User: What surface does this minibinder cover on PhoU, the phosphate-specific transport system accessory protein from a Bacillota bacterium?

The target is MTRKDFDQSLGLLEQKMLHMGSVVEQAVINAVAALRDQNLEQAERVILEDEQIDELSRELDEECVQILALHQPVARDLRAVTSILRTVIDLERIADHAVNIAEYALKIGNEPLLKPLIDIPRMAGMAMEMLHSALQAFVARDVAKAREIPLQDDAIDQIYADLYDELLGFIIAGSDNNRWEAQSVILLFTSHSLERIADHAVNICERLIYLETGKIMHF

The starting binder is MDDEDEEEEKFVRVFSRILSIFFSLGGHSKDDQEFLASILLHFADRTNASPRVRRLAAEALRV

Structure prediction before any mutation:
Amino acid sequence: MTRKDFDQSLGLLEQKMLHMGSVVEQAVINAVAALRDQNLEQAERVILEDEQIDELSRELDEECVQILALHQPVARDLRAVTSILRTVIDLERIADHAVNIAEYALKIGNEPLLKPLIDIPRMAGMAMEMLHSALQAFVARDVAKAREIPLQDDAIDQIYADLYDELLGFIIAGSDNNRWEAQSVILLFTSHSLERIADHAVNICERLIYLETGKIMHF
Amino acid sequence: MDDEDEEEEKFVRVFSRILSIFFSLGGHSKDDQEFLASILLHFADRTNASPRVRRLAAEALRV
């Protein structure tokens, strides 16, 4: 086996990882849109289409193992393959959150929303920008970019903190007459899921730092 | 019924509804349970729940 053969196999693996990332990003966007617009058919599609993501994950896992067995890489090359394995796990977790958000949309159903959803779609857009940037930085080996992306988490955390206080306020004001208590809890878990999605994008940045430096780092 | 009993009944009612909603959502990872606990503690704090009610909530969360 040659160095050129390993580089080609790694390149194909990374392109498949980027494809999985794109499918996962679309799942998050569609889940949040289904919640915002109360589009229950779209929510059901997000849940059904998770099988595609599960299949991509299994294929990437198998291909990583095949590269390890065939090429027996060492040092930085080994860390590249193992970092992809761990990145695939982060992508699976993001997809699980997308499914949860779609299920939350189904739980609300056709009940009128307690308010138009502005902050939750904004958080989702920001988290998906972080994920996209993290995967691009990973493939480009752009460590400088990987160190910058976690700083974007502060803006998401602020939106999350403000929304938490607002929704908790709705729960506290609730009584037998407050018909929106259930939605407030559901939206708290939605915002929590989006904050966790941003954490997984940060994890991907940490995996690139590990790949390039050999050091385990936590932002 | 006095004001303390009425406040305790309201707290238990809302607390029970939050738990019911949580269990209806499915997926009860360790992280989800910790997040639920933080919501319930913040709810108790902002409603000035009595020490007795806080102890009952803590017992209900201990599993």
């Amino acid at each position: 086996m040659t160095r050129k053969d390993f580089d080609q196999s790694l390149g194909l693996l990374e392109q498949k990882m980027l494809h999985m990332g794109s499918v996962v990003e679309q799942a998050v966007i569609n889940a949040v849109a289904a919640l915002r617009d109360q589009n229950l058919e779209q929510a059901e599609r997000v849940i059904l289409e998770d099988e595609q993501i599960d299949e991509l994950s299994r294929e990437l896992d198998e291909e990583c193992v095949q590269i390890l067995a065939l090429h027996q890489p060492v040092a930085r090359d080994l860390r590249a393959v193992t970092s992809i394995l761990r990145t695939v796990i982060d992508l699976e977790r993001i997809a699980d959150h997308a499914v949860n958000i779609a299920e939350y949309a189904l739980k609300i159903g056709n009940e009128p929303l307690l308010k138009p959803l502005i902050d939750i779609p904004r958080m989702a857009g920001m988290a998906m920008e972080m994920l996209h940037s993290a995967l691009q930085a990973f493939v480009a080996r752009d460590v400088a970019k990987a160190r910058e992306i976690p700083l974007q988490d502060d803006a998401i955390d602020q939106i999350y903190a403000d929304l938490y206080d607002e929704l908790l306020g709705f729960i506290i004001a609730g009584s037998d007459n407050n018909r929106w208590e259930a939605q407030s809890v559901i939206l708290l878990f939605t915002s929590h899921s989006l904050e966790r999605i941003a954490d997984h994008a940060v994890n991907i940045c940490e995996r690139l730092i590990y790949l390039e430096t050999g050091k385990i780092m936590h932002f | 019924m006095d004001d303390e009993d009425e406040e305790e009944e309201k707290f238990v009612r809302v607390f029970s509804r939050i738990l019911s909603i949580f269990f209806s959502l499915g997926g009860h990872s360790k992280d989800d349970q910790e997040f639920l606990a933080s919501i319930l503690l913040h709810f108790a704090d902002r409603t000035n729940a009595s020490p007795r009610v806080r102890r009952l909530a803590a017992e209900a969360l201990r599993v």

Expert: Two binder helices cover a mostly helical, largely hydrophobic patch with charged residues around it. Residues numbered 100 and above are the target's; lower numbers are the binder's. All structures and binding effects here come from computation, not measurement. Each mutant is compared with the reference, the best design so far.

User: Binder Lys10 grazes target Ile172, Leu25 lies against Tyr104, Lys107, Ile186 and Phe189, and Phe43 meets Ile171 and Ile172. Is the mutant with Lys10Arg, Leu25Met and Phe43Ile predicted to bind more strongly?

Expert: Yes, it is, and it becomes the reference. Arg10 hydrogen-bonds to the Ile172 backbone, Met25 keeps the leucine's partners except Lys107, and Ile43 sits against Leu168 and Ile172. The added bond or a better hydrophobic fit may help, but no single swap can be credited.

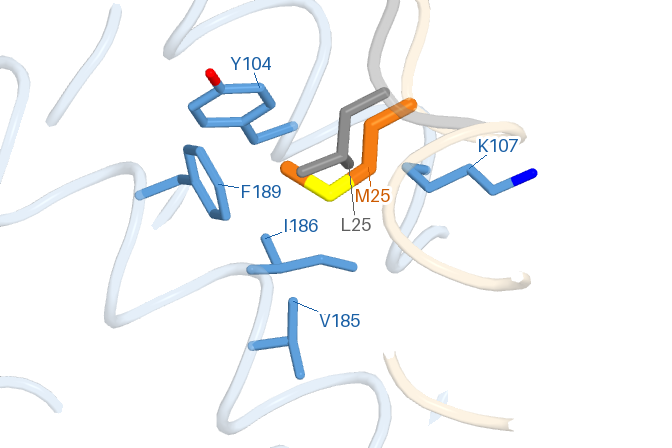
Leu25Met near Tyr104, Lys107, Ile186 and Phe189, with the old side chain gray, the new one orange and target residues blue. Dashes in these pictures mark polar contacts in a single prediction; the text goes by what most predictions agree on, which may be fewer bonds.

User: Phe22, in the first helix, rests against Phe189. What's Phe22Leu likely to do to binding?

Expert: Likely diminish it. Leu22 still touches Phe189, but Met25 loses Ile186. The shorter, branched side chain may subtly disturb the local fit.

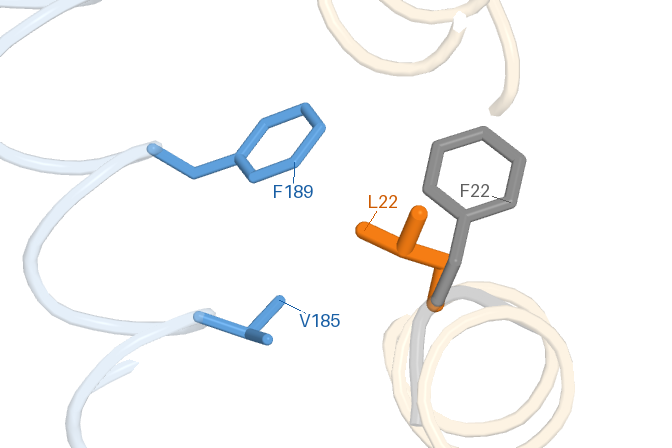
Phe22Leu beside target Val185 and Phe189.

User: Arg17 engages Asn178 and Glu181, Ile39 contacts Tyr164 and Leu188, and Ile43 contacts Leu168 and Ile172. Should Arg17Tyr with Ile39Phe and Ile43Met be considered a gain-of-binding mutant?

Expert: No, it is predicted to lose a great deal of binding. Tyr17 trades a hydrogen bond and salt bridge for contact with Ala182 and Ile186. Phe39 adds Leu168 and Ile171, while Met43 exchanges Ile172 for Ile171. Other binder residues shift partners too, suggesting that the extra bulk displaces the helices, though the lost charge could also matter.

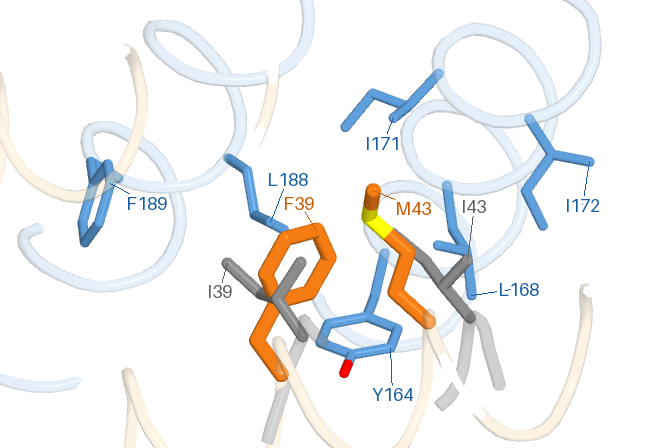
Ile39Phe and Ile43Met among target Tyr164, Leu168, Ile171, Ile172 and Leu188.

User: Ile21 touches Ala182 and Val185, Met25 touches Tyr104, Ile186 and Phe189, and Ser38 skims Tyr164. Should the combination of Ile21Gln, Met25Val and Ser38Ala be avoided?

Expert: Yes, predicted binding drops. Gln21 keeps only Ala182, Val25 meets just Tyr104 and Lys107, and Ala38 remains marginal. A polar side chain at 21 and a shorter one at 25 plausibly cover this hydrophobic stretch less well, but their effects aren't separated.

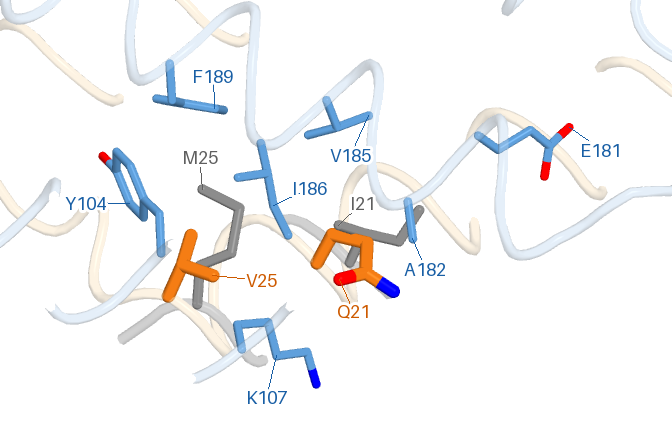
Met25Val and Ile21Gln near target Tyr104, Lys107, Ala182, Val185, Ile186 and Phe189.

User: Asp31, in the second helix, hydrogen-bonds to His192 and forms a salt bridge with Arg196. Can I order Asp31Leu without worrying about losing binding?

Expert: No, binding is expected to fall. Leu31 only brushes Arg196. Leucine's side chain can neither accept a hydrogen bond nor pair with a positive charge, which probably explains the loss.

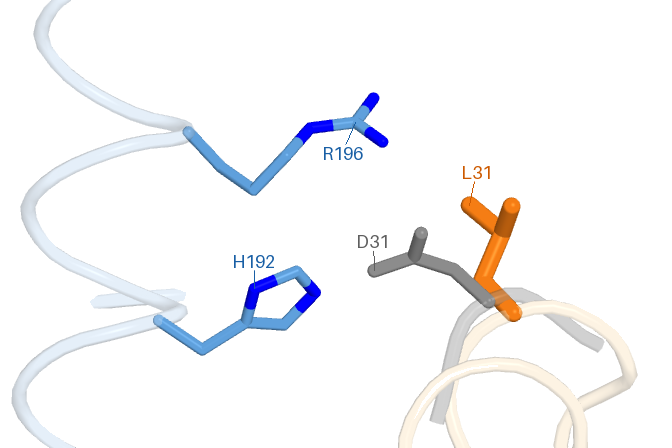
Asp31Leu facing target His192 and Arg196.

User: Phe35 nestles among Tyr164, Leu188, Phe189 and His192. Is the Phe35Trp mutant predicted to bind more strongly?

Expert: No, it comes out weaker in the prediction. Trp35 hydrogen-bonds to Tyr160 and His192 but leaves Tyr164. Asp31 loses its bond to His192, and Ile21 and Met25 lose hydrophobic contacts. The larger ring seems to fit only at its neighbours' expense.

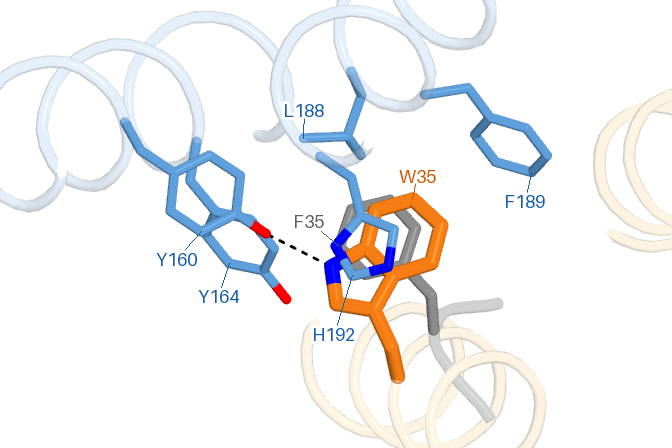
Phe35Trp among target Tyr160, Tyr164, Leu188, Phe189 and His192.

User: Leu36 makes only glancing contact with Phe189. What's Leu36Tyr likely to do?

Expert: Likely weaken binding. Tyr36 hardly reaches Phe189 either, so the contacts don't explain it. Leucine may suit the binder's own fold better.

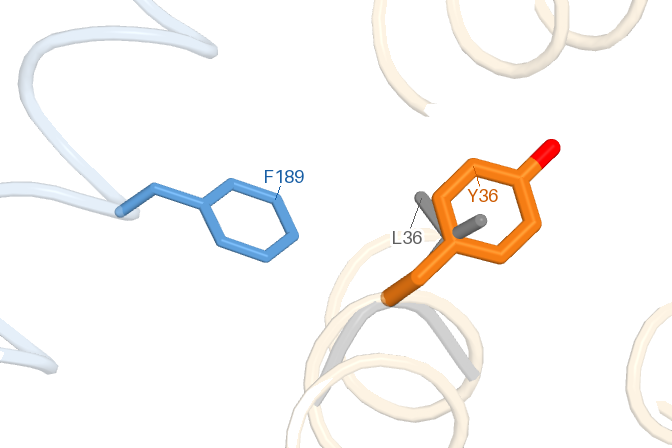
Leu36Tyr near target Phe189.

User: Arg46 makes a salt bridge and a backbone hydrogen bond with Asp165, and lies along Leu168 and Ile172. Does Arg46Glu count as a gain-of-binding mutant?

Expert: No, it loses binding in the model. Glu46 retains only Ile172. The swap replaces an attractive pair with a negative charge near Asp165, which probably repels it.

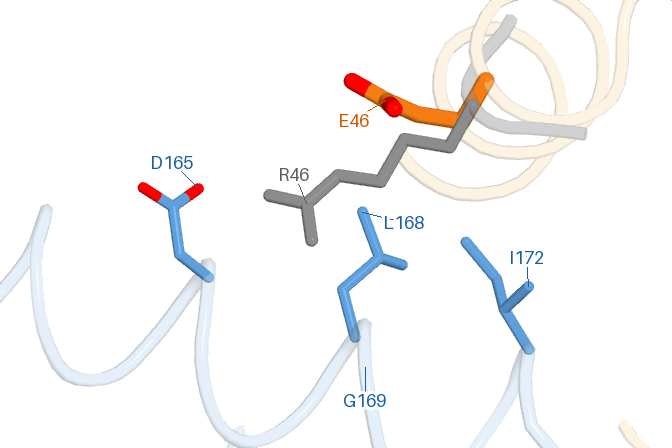
Arg46Glu near target Asp165, Leu168 and Ile172.

User: Asp31 holds His192 and Arg196, Ile43 covers Leu168 and Ile172, and Arg46 spans Asp165, Leu168 and Ile172. Should I avoid combining Asp31Ser, Ile43Thr and Arg46Ala?

Expert: Yes, predicted binding falls sharply. All three smaller residues are left with faint contact at most. Losing salt bridges at both ends of the second helix, along with hydrophobic cover, is the likely cause, though each swap's share is unknown.

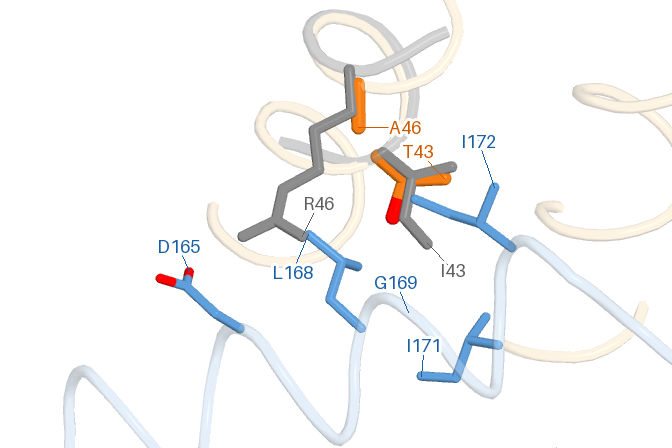
Arg46Ala and Ile43Thr near target Asp165, Leu168, Ile171 and Ile172.

User: Ile21 sits against Ala182 and Val185. Can I order Ile21Phe without risking binding?

Expert: Yes, predicted binding holds steady, though the reference stays as it is. Phe21 keeps both partners and adds Lys107 and Ile186, while Met25 loses Phe189. The gain and loss may cancel.

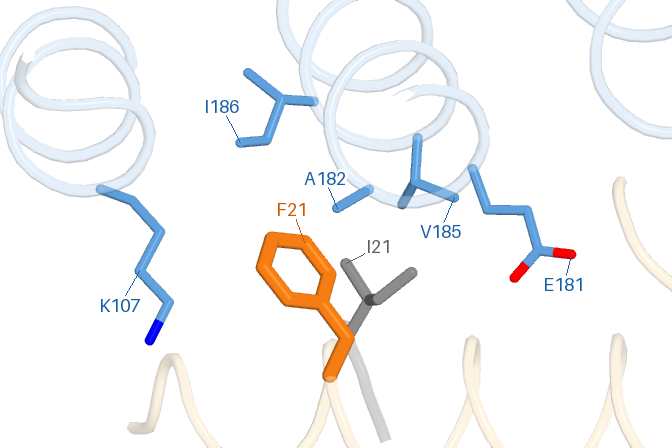
Ile21Phe near target Lys107, Ala182, Val185 and Ile186.

User: Phe35 fills the space by Tyr164, Leu188, Phe189 and His192, His42 hydrogen-bonds to Tyr164, and Arg46 pairs with Asp165. Is the mutant with Phe35Ala, His42Thr and Arg46Asn predicted to bind more strongly?

Expert: No, it is predicted to be far weaker. The binder can't be placed reliably, so no new contacts can be described. Removing a central ring and shortening two polar side chains together may leave too little to hold the second helix.

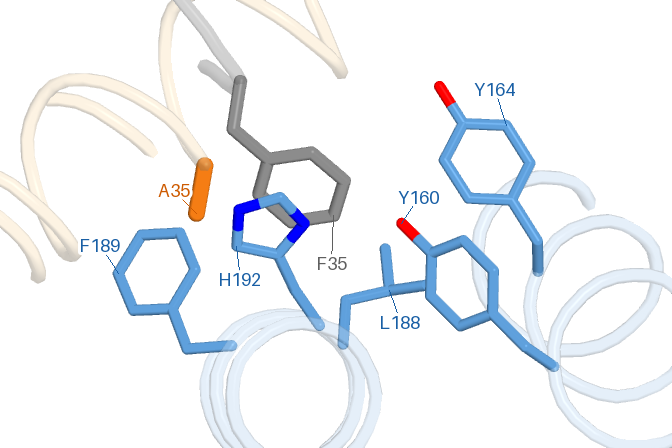
Phe35Ala with target Tyr164, Leu188, Phe189 and His192.

User: Phe11, in the first helix, has no consistent contact with the target. What's Phe11Met likely to do to binding?

Expert: Likely enhance it, and this mutant becomes the reference. Met11 makes no lasting contact either, and Arg17 loses its hydrogen bond to Asn178, so the interface doesn't account for the gain. An effect within the binder is possible.

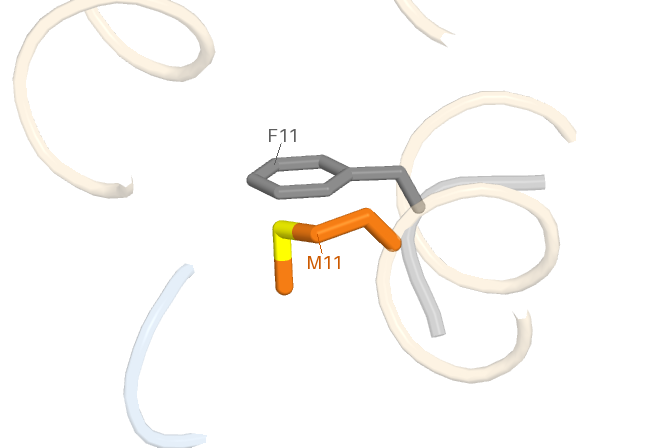
Phe11Met, with no target residue close enough to draw.

User: Val14 lightly touches Ile171 and Glu181. Should Val14Ile be considered a gain-of-binding mutant?

Expert: No, the predicted effect is neutral, so it isn't kept. Ile14 just skims Ile171 and Ile172. The extra carbon apparently buries too little surface to matter.

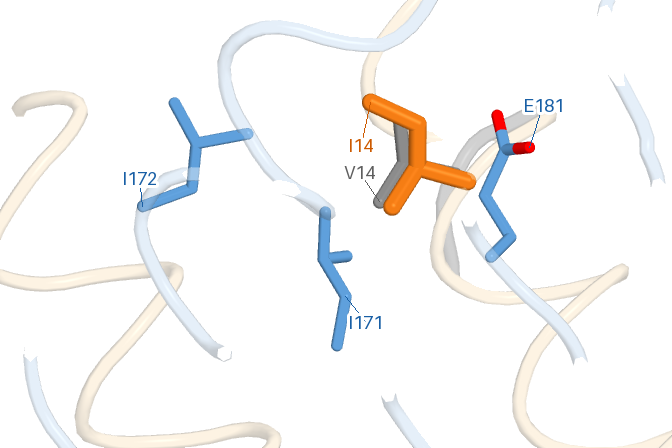
Val14Ile near target Ile171, Ile172 and Glu181.

User: Back to Leu36, at the fringe of Phe189. Should Leu36Gly be avoided?

Expert: Yes, modelled binding drops. Contact with Phe189 stays marginal and offers no explanation. Glycine tends to destabilize helices, and since tyrosine also fares worse, leucine may support the binder's own structure here.

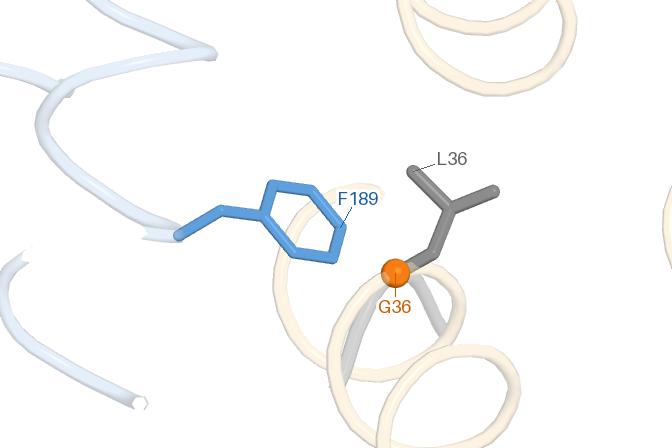
Leu36Gly near target Phe189.

User: Asp32 touches Phe189, His42 bonds to Tyr164, and Arg46 contacts Asp165, Leu168 and Ile172. Can I order Asp32Gln with His42Arg and Arg46Leu without losing binding?

Expert: Yes, binding is expected to stay about level, and the reference is unchanged. Gln32 adds a hydrogen bond to Tyr104. Arg42 lies against Tyr164 and Leu168 without histidine's hydrogen bond, and Leu46 keeps only Ile172. The Asp165 salt bridge is thus dispensable in this combination, perhaps because the new contacts compensate.

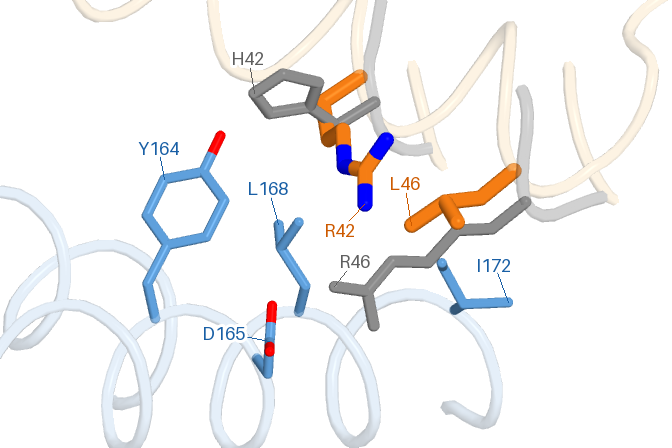
Arg46Leu and His42Arg near target Tyr164, Asp165, Leu168 and Ile172.

User: Taking Asp32 and its Phe189 contact separately, is Asp32Gln alone predicted to bind more strongly?

Expert: No, the prediction is comparable, and the swap isn't carried forward. Gln32 keeps Phe189 and again bonds to Tyr104. That bond may do little more than replace one with water.

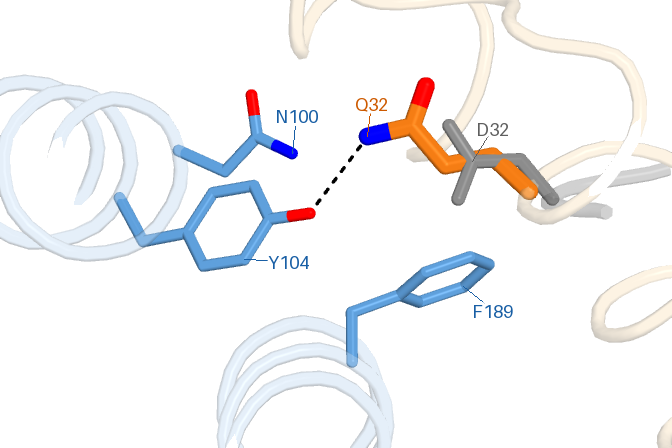
Asp32Gln near target Asn100, Tyr104 and Phe189.

User: Phe22 still rests against Phe189. What's Phe22Arg likely to do?

Expert: Likely nothing, so phenylalanine stays. Arg22 also lies against Phe189. Its long chain and flat, charged tip may substitute for a ring better than leucine does, although Phe22Leu is judged against an earlier reference.

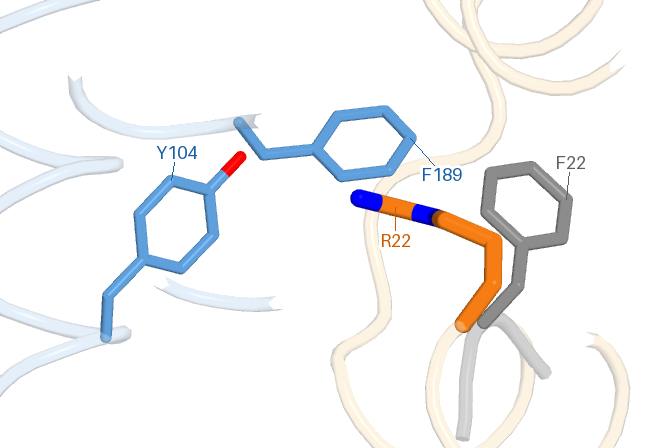
Phe22Arg near target Tyr104 and Phe189.

User: Which design comes out best overall?

Expert: The one carrying Lys10Arg, Phe11Met, Leu25Met and Phe43Ile. It is predicted to bind far better than the start, with a confidently modelled interface.

Its sequence is MDDEDEEEERMVRVFSRILSIFFSMGGHSKDDQEFLASILLHIADRTNASPRVRRLAAEALRV

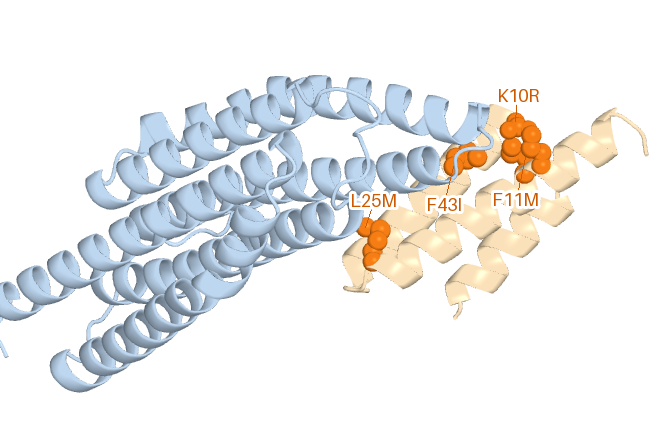
The final complex, with the target pale blue, the binder pale orange and side chains that differ from the start as orange spheres.

User: So what does this target want from a binder?

Expert: The predictions favor well-fitted hydrophobic side chains with polar partners at the edges. On the binder's first helix, Ile18, Ile21 and Met25 cover the target's Ile171, Ala182, Val185, Ile186 and Tyr104, while position 22 meets Phe189 with phenylalanine or arginine. On the second, Phe35 fits among Tyr164, Leu188, Phe189 and His192, and Ile39 and Ile43 extend the cover to Leu168 and Ile172.

At the edges, they favor Asp31 facing His192 and Arg196. The best design also pairs Arg17 with Glu181, Arg10 with the Ile172 backbone, His42 with Tyr164 and Arg46 with Asp165, though the last two can be replaced together. Met11 and Leu36 are preferred despite little or no target contact.

They disfavor leucine at 22 or 31, tryptophan at 35, tyrosine or glycine at 36, glutamate at 46, and shrinking several interface residues at once. Extra bulk or an added hydrogen bond does not by itself improve predicted binding.